The surface this binder covers is largely helical and mixes two characters. One part is greasy and aromatic, with Y, L and I side chains. The other is polar and strongly basic, with K and R side chains beside Q. The target is an addiction module component from Hydrotalea, and the binder is a nanobody, which reaches it with three loops, CDR1, CDR2 and CDR3. Every structure and every outcome here comes from a computer model's prediction; none has been measured in the laboratory.

Target sequence: MSLFTEETLILYLYQETEPKLTREIEAALEDDIFLQEKLKMLQRSIKQLERLKNQSKLPREESVKSILAYAKKHAKK

Starting binder sequence: QVQLVESGGGLVQAGGSLRLSCAASGIVHVIDDMGWYRQAPGKERELVAGIDLIEDTTYYADSVKGRFTISRDNAKNTVYLQMNSLKPEDTAVYYCAASRAPRYGELYWGQGTQVTVSS

Residues are numbered sequentially along each chain as shown. In the starting model, the binder's CDR1 places I27 against target E26, H29 against L29 and Q36, and V30 against Y12. H29 and V30 also make backbone H-bonds to Q43. Binder D32 and D52 form salt bridges with target K47, and D52 also pairs with R51. I54 in CDR2 lies over Q43, R44 and K47. In CDR3, R100 H-bonds to the backbone of Y12, P102 covers L13, Y14 and I46, and Y104 rests on Y14. This design is the first running best.

What happens when G105, near the end of CDR3, gains a methyl group through G105A?

Prediction: the change is neutral, and the running best stays as it is. Neither G105 nor A105 has a lasting contact with the target. The binder's pose shifts, and neighboring Y104 loses its packing on target Y14. A likely reason for the small effect is that the added methyl is tiny and sits away from the interface.

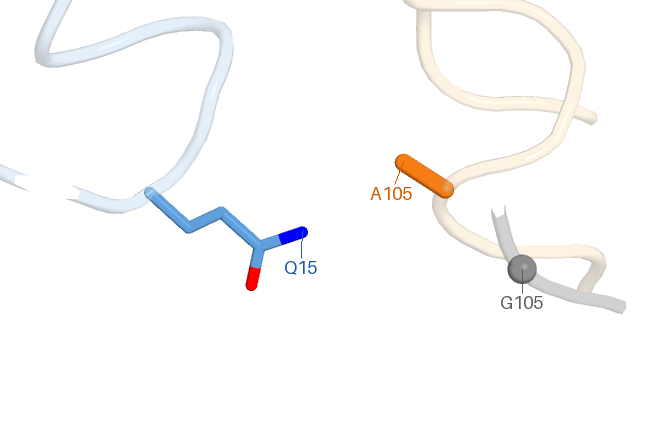
Close-up of G105A, with the old side chain gray, the new one orange and target residue Q15 blue; the old binder is laid onto the new pose. These views use one predicted model apiece and draw its polar contacts as dashes; the text follows the consensus of the predictions, so the two can differ.

Next, two acidic residues are replaced together: D32L in CDR1 and E55G in CDR2. How does this variant compare?

Prediction: the pair is deleterious, so neither change is kept. Before, D32 packs on target K47 and forms a salt bridge with it, while E55 only grazes R44, Q48 and R51. Afterward, the model finds no dependable placement for either new residue. Removing two negative charges beside a basic surface plausibly costs attraction, but the variant cannot say which loss matters more.

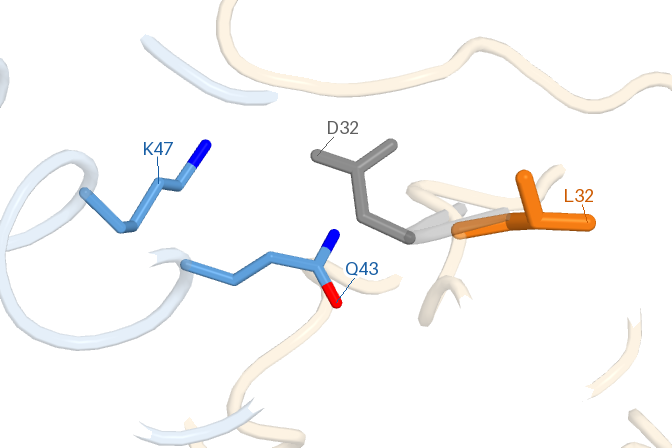
Close-up of D32L, with target residues Q43 and K47.

Now consider two conservative swaps between greasy side chains, I27V in CDR1 and I54L in CDR2. Does reshaping them matter?

Prediction: together they are beneficial, and both are carried into the running best. V27 keeps the packing on target E26. L54 keeps Q43, R44 and its backbone H-bond to R44, but trades K47 for K40. The pose shifts, D52 loses its salt bridge with R51, and Y104 leaves Y14. L54 may simply suit the shape of this patch better, though the gain belongs to the pair.

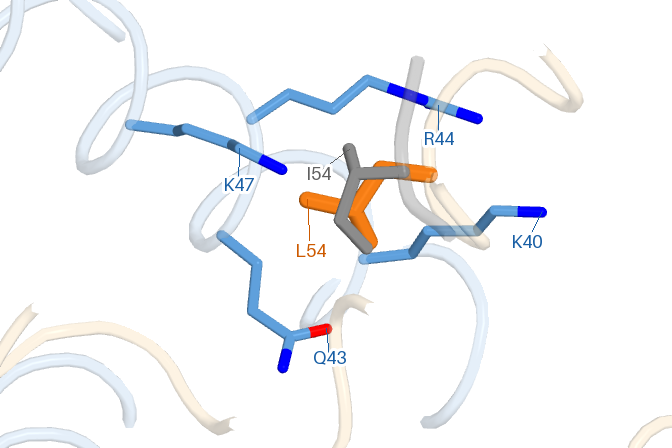
Close-up of I54L, with target residues K40, Q43, R44 and K47.

What if charge is altered in two loops at once, with D52L in CDR2 and R103E in CDR3?

Prediction: this variant is deleterious, and the running best is unchanged. D52 gives up its salt bridge with target K47, and L52 finds no lasting contact. E103 packs on Y14, where R103 only brushed Q15. The pose shifts: D33 and E55 now pair with K47, and A101 gains a backbone H-bond to Q43 while H29 loses its own. One inference is that the new ionic pairs do not fully repay the rearrangement; the two changes remain unseparated.

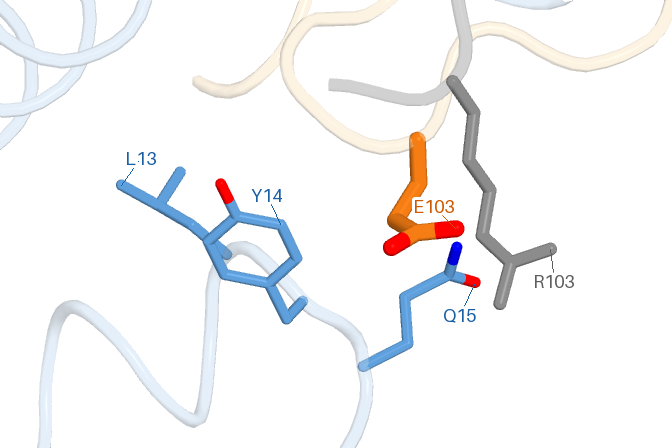
Close-up of R103E, with target residues L13, Y14 and Q15; the old binder is laid onto the new pose.

Two bulky aromatic side chains enter CDR1 together through V30H and D33W. Can the loop take them?

Prediction: the combination is strongly deleterious and is not kept. V30 had packed on target Y12 and made a backbone H-bond to Q43, while D33 lay only lightly against K47. The model cannot place H30 or W33 with any assurance. Both are much larger than what they replace, so crowding is a reasonable guess, with the blame shared between them.

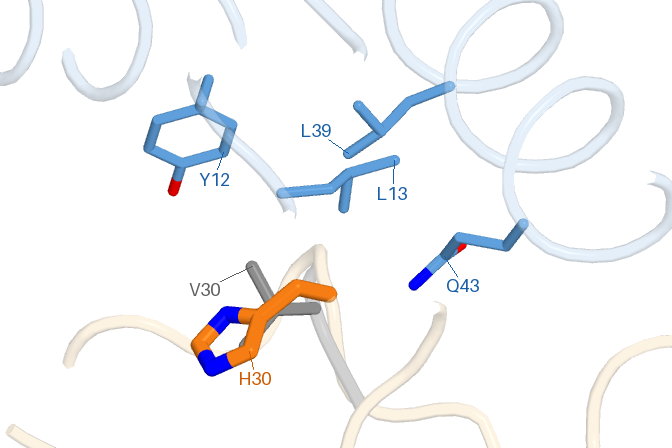
Close-up of V30H, with target residues Y12, L13, L39 and Q43; the variant is laid onto the earlier design's pose.

R100 in CDR3 becomes K100, still positively charged. Is charge enough?

Prediction: R100K is deleterious, and R100 stays. In the running best, the R100 side chain H-bonds to the backbone of target L13 and packs on Q15. K100 merely skims Q15. Elsewhere, A101 gains a backbone H-bond to Q43 as H29 loses one. Since the charge is preserved, the loss probably reflects the larger H-bonding group of R, which K lacks.

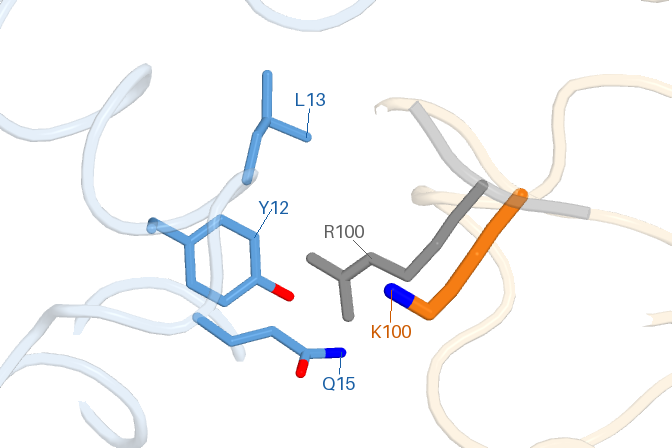
Close-up of R100K, with target residues Y12, L13 and Q15.

L54I restores the original CDR2 residue, and R100L removes the charge in CDR3. Where does this pair land?

Prediction: it proves strongly deleterious, and both L54 and R100 are retained. L54 had covered target K40, Q43 and R44, with a backbone H-bond to R44; R100 had held the backbone of L13 and packed on Q15. No trustworthy position emerges for I54 or L100. L cannot make a side-chain H-bond, which may explain part of the drop, but I54 arrives with it and its share is unknown.

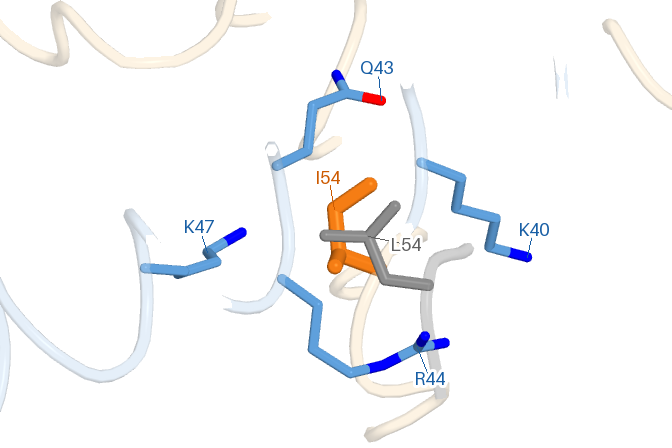
Close-up of L54I, with target residues K40, Q43, R44 and K47.

V30 is now changed alone, to a large aromatic residue: V30F. What follows?

Prediction: this single change is strongly deleterious, so V30 remains. The packing on target Y12 and the backbone H-bond to Q43 are no longer modelled dependably, because F30 has no clear placement. An aromatic partner for Y12 might sound attractive, yet F is far bulkier than V, and the space here is probably too small for it.

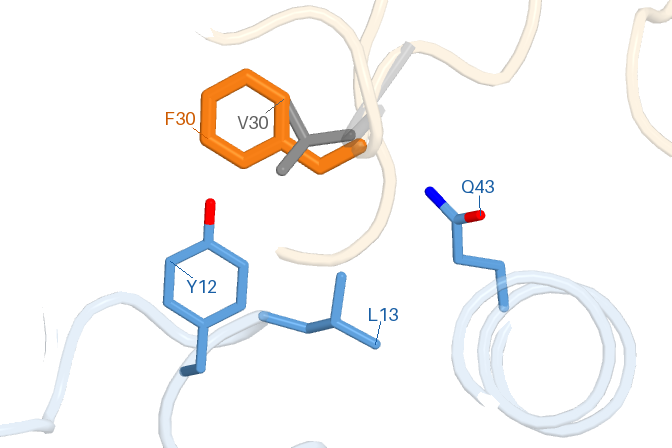
Close-up of V30F, with target residues Y12, L13 and Q43; the variant is laid onto the earlier design's pose.

P102 in CDR3 sits against greasy target residues. Does the larger, aromatic F in P102F cover them better?

Prediction: P102F is deleterious, and P102 is kept. P102 touches L13, Y14 and I46, whereas F102 keeps only Y14. R100 now H-bonds to the backbone of Y12. The bigger side chain covers less of the greasy patch, which suggests that its bulk fits poorly beside it.

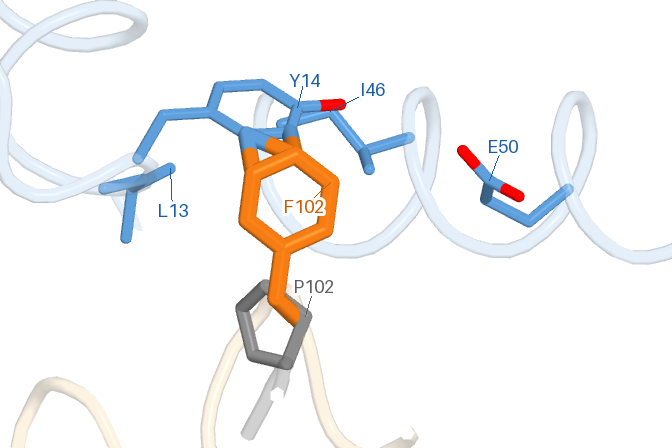
Close-up of P102F, with target residues L13, Y14, I46 and E50.

V30L adds one carbon to the CDR1 residue. Is that small extension tolerated?

Prediction: the variant is deleterious, and V30 stays in the running best. L30 still packs on target Y12 and still makes the backbone H-bond to Q43, while D32 adds packing on K47. These contacts do not account for the loss. A slightly oversized side chain in a tight spot is possible, but unproven.

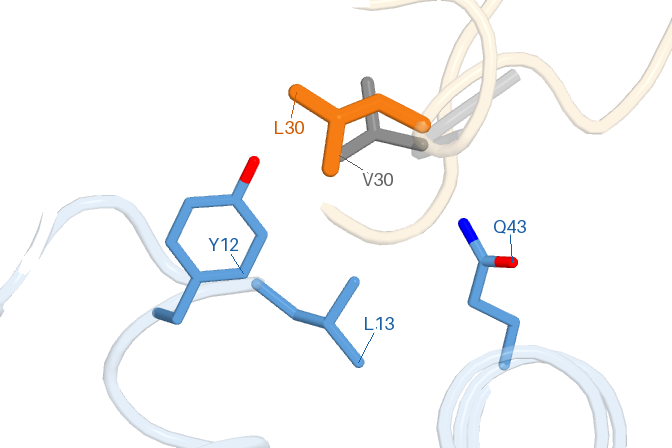
Close-up of V30L, with target residues Y12, L13 and Q43.

V30I tries another greasy side chain one carbon larger, this time alongside D33N, which removes a negative charge. What does the pair do?

Prediction: it too is deleterious, and neither change is carried forward. I30 preserves the contacts with target Y12 and Q43. D33 had only brushed K47; N33 packs on L68 in a shifted pose. Y37 now H-bonds to the backbone of L68 and packs on K72, and R45 makes a backbone H-bond to K72. These extra contacts evidently do not compensate, and they leave the reason open.

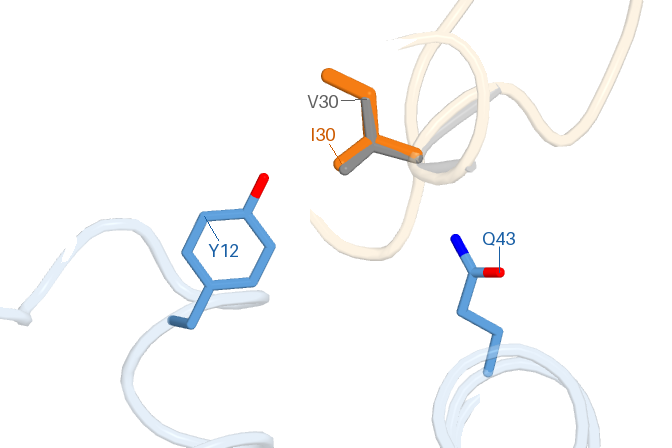
Close-up of V30I, with target residues Y12 and Q43; the old binder is laid onto the new pose.

L54F puts an aromatic ring in CDR2, while P102S puts a small polar residue in CDR3. How does the pair fare?

Prediction: strongly deleterious, leaving L54 and P102 in place. L54's packing on target K40, Q43 and R44, and P102's on L13, Y14 and I46, both give way to placements the model cannot settle. S is polar and offers little to a greasy patch, and F is bulkier than L; either could contribute.

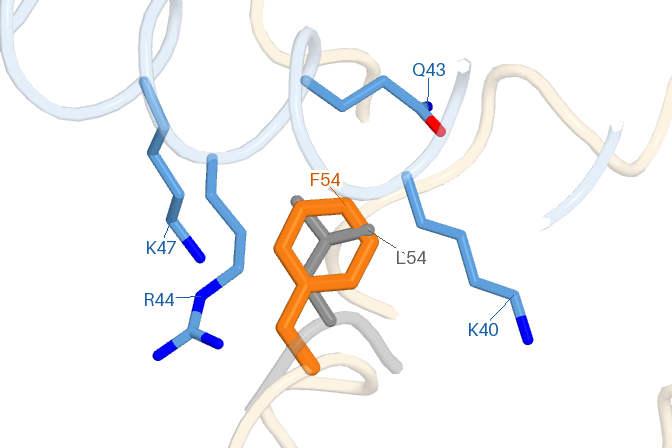
Close-up of L54F, with target residues K40, Q43, R44 and K47.

V30A trims the CDR1 residue instead of enlarging it. Does less bulk help?

Prediction: V30A is deleterious, and V30 is retained. A30 keeps the backbone H-bond to target Q43 but loses the packing on Y12. With the shift in pose, D52 gains a salt bridge with R51, while R100 loses its H-bond to the backbone of L13. The small A side chain probably leaves Y12 poorly covered.

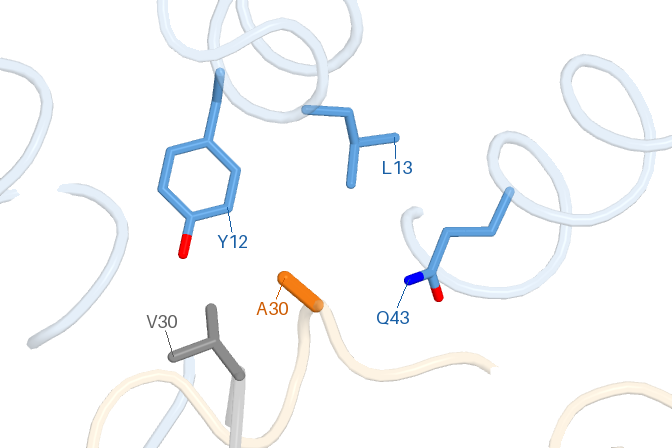
Close-up of V30A, with target residues Y12, L13 and Q43.

D32T replaces the CDR1 acid with a small, uncharged polar residue. What becomes of the charge pairing?

Prediction: the change is strongly beneficial, and T32 joins the running best. D32's salt bridge with target K47 disappears, but neighboring D33 forms one with the same lysine. T32 packs on Q43, and A101 now packs on I46 and K47. A plausible reading is that K47 keeps an acidic partner while a small polar side chain suits Q43.

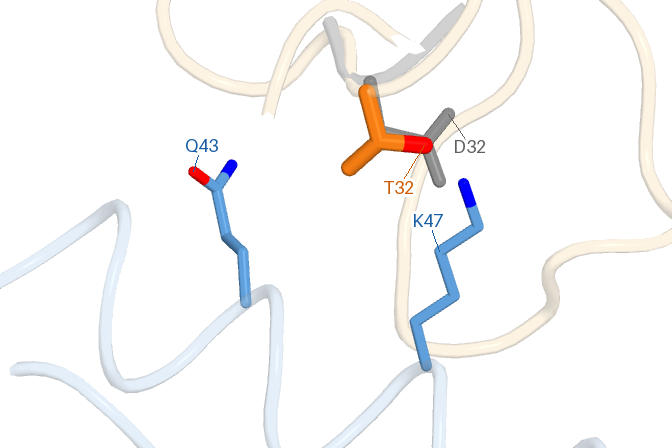
Close-up of D32T, with target residues Q43 and K47.

Two side chains are cut back together, L54G in CDR2 and Y104T in CDR3. What is left of their contacts?

Prediction: the double change is strongly deleterious, and neither is kept. L54 had packed on target K40, Q43 and R44 with a backbone H-bond to R44; G54 just grazes R44. Y104 had packed on K47 with a backbone H-bond to E50; T104 slightly touches Q15. The pose shifts as well. Lost side-chain bulk is the likely cause, though its division between the two sites is unknown.

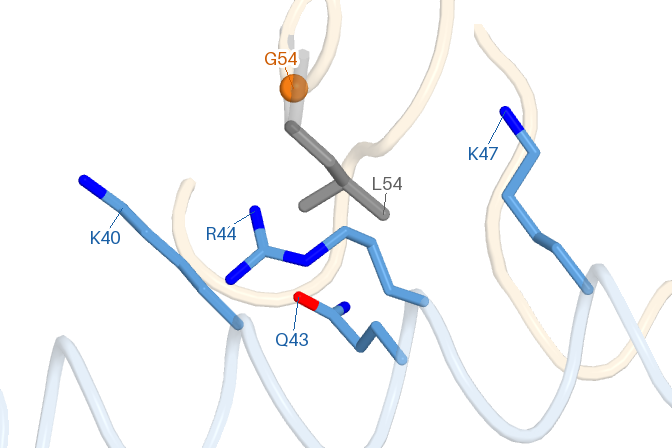
Close-up of L54G, with target residues K40, Q43, R44 and K47.

V27P changes the start of CDR1, and A101V enlarges a small CDR3 residue. What is their joint effect?

Prediction: the pair is beneficial, and both changes enter the running best. V27's packing on target E26 weakens to light touches on Y12 and E26. A101 had covered I46 and K47; V101 covers those and Q43, while P102 lets go of I46. The larger greasy side chain may account for the gain, but P27 has not been tested apart from it.

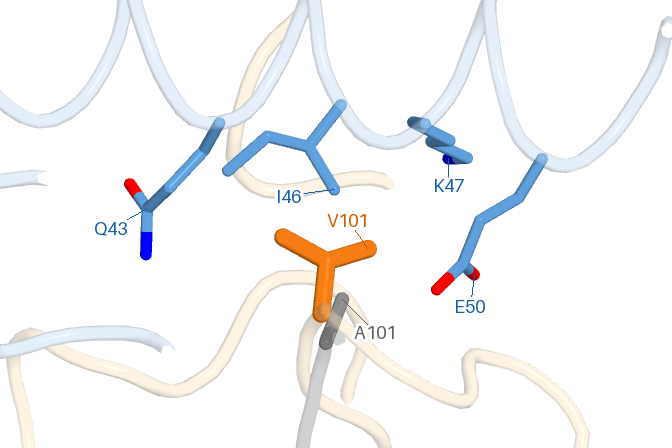
Close-up of A101V, with target residues Q43, I46, K47 and E50.

I31N in CDR1 and Y59K in CDR2 alter two residues at the margin of the interface. Does either bring in the target?

Prediction: together they are deleterious, and the running best stands. I31 had only brushed target Q43, and N31 has no lasting contact. Residue 59 has none before or after. P27 gains packing on E26, yet the variant still falls behind, so the contacts do not explain the result.

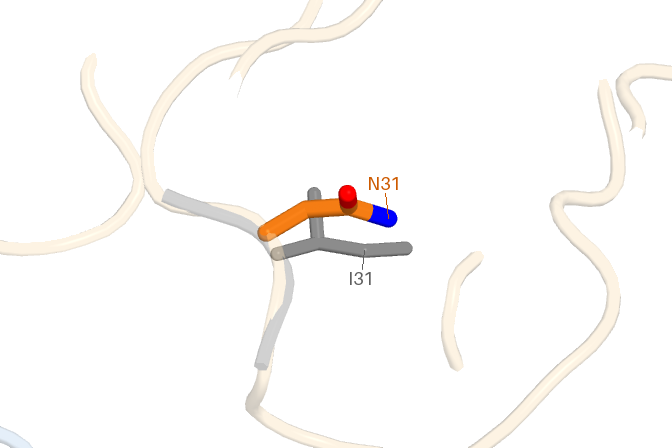
Close-up of I31N, where no target residue is close enough to be drawn.

The overall best is therefore the starting nanobody with I27P, D32T, I54L and A101V, predicted to be far better than the start.

Final binder sequence: QVQLVESGGGLVQAGGSLRLSCAASGPVHVITDMGWYRQAPGKERELVAGIDLLEDTTYYADSVKGRFTISRDNAKNTVYLQMNSLKPEDTAVYYCAASRVPRYGELYWGQGTQVTVSS

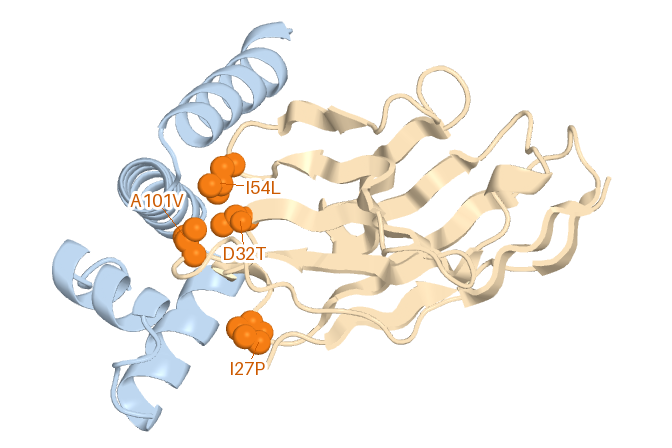
The whole final complex, with the target pale blue, the binder pale orange and the side chains that differ from the start shown as orange spheres.

What does this target want from a binder? The predictions favor a compact greasy residue at position 30: V packs on target Y12, while A, L and F each do worse alone, and H and I do worse in company. At position 32, a small polar T beside Q43 is favored over D, provided that an acid still answers K47. D33 and D52 do so in the final model, and E55 pairs with R44. Replacements at D33, D52 and E55 were tested only in pairs, so their separate value is uncertain.

Position 54 favors L over K40, Q43 and R44; I, F and G all appear in losing pairs, so that preference is likely rather than isolated. Position 100 needs R, whose side chain holds the backbone of L13, since K alone is worse. A medium greasy V at 101, over Q43, I46 and K47, looks favorable, with P27 sharing the credit. P102 should stay, as F alone is worse there, and Y104 is best left as Y, with the caution that its only replacement came alongside L54G. The main things to avoid are bulky aromatics at 30 and 102, loss of the R100 side-chain H-bond, and stripping acids from the side facing K47 and R44. Extra contacts alone are a poor guide: several variants gain some and are still predicted to be worse.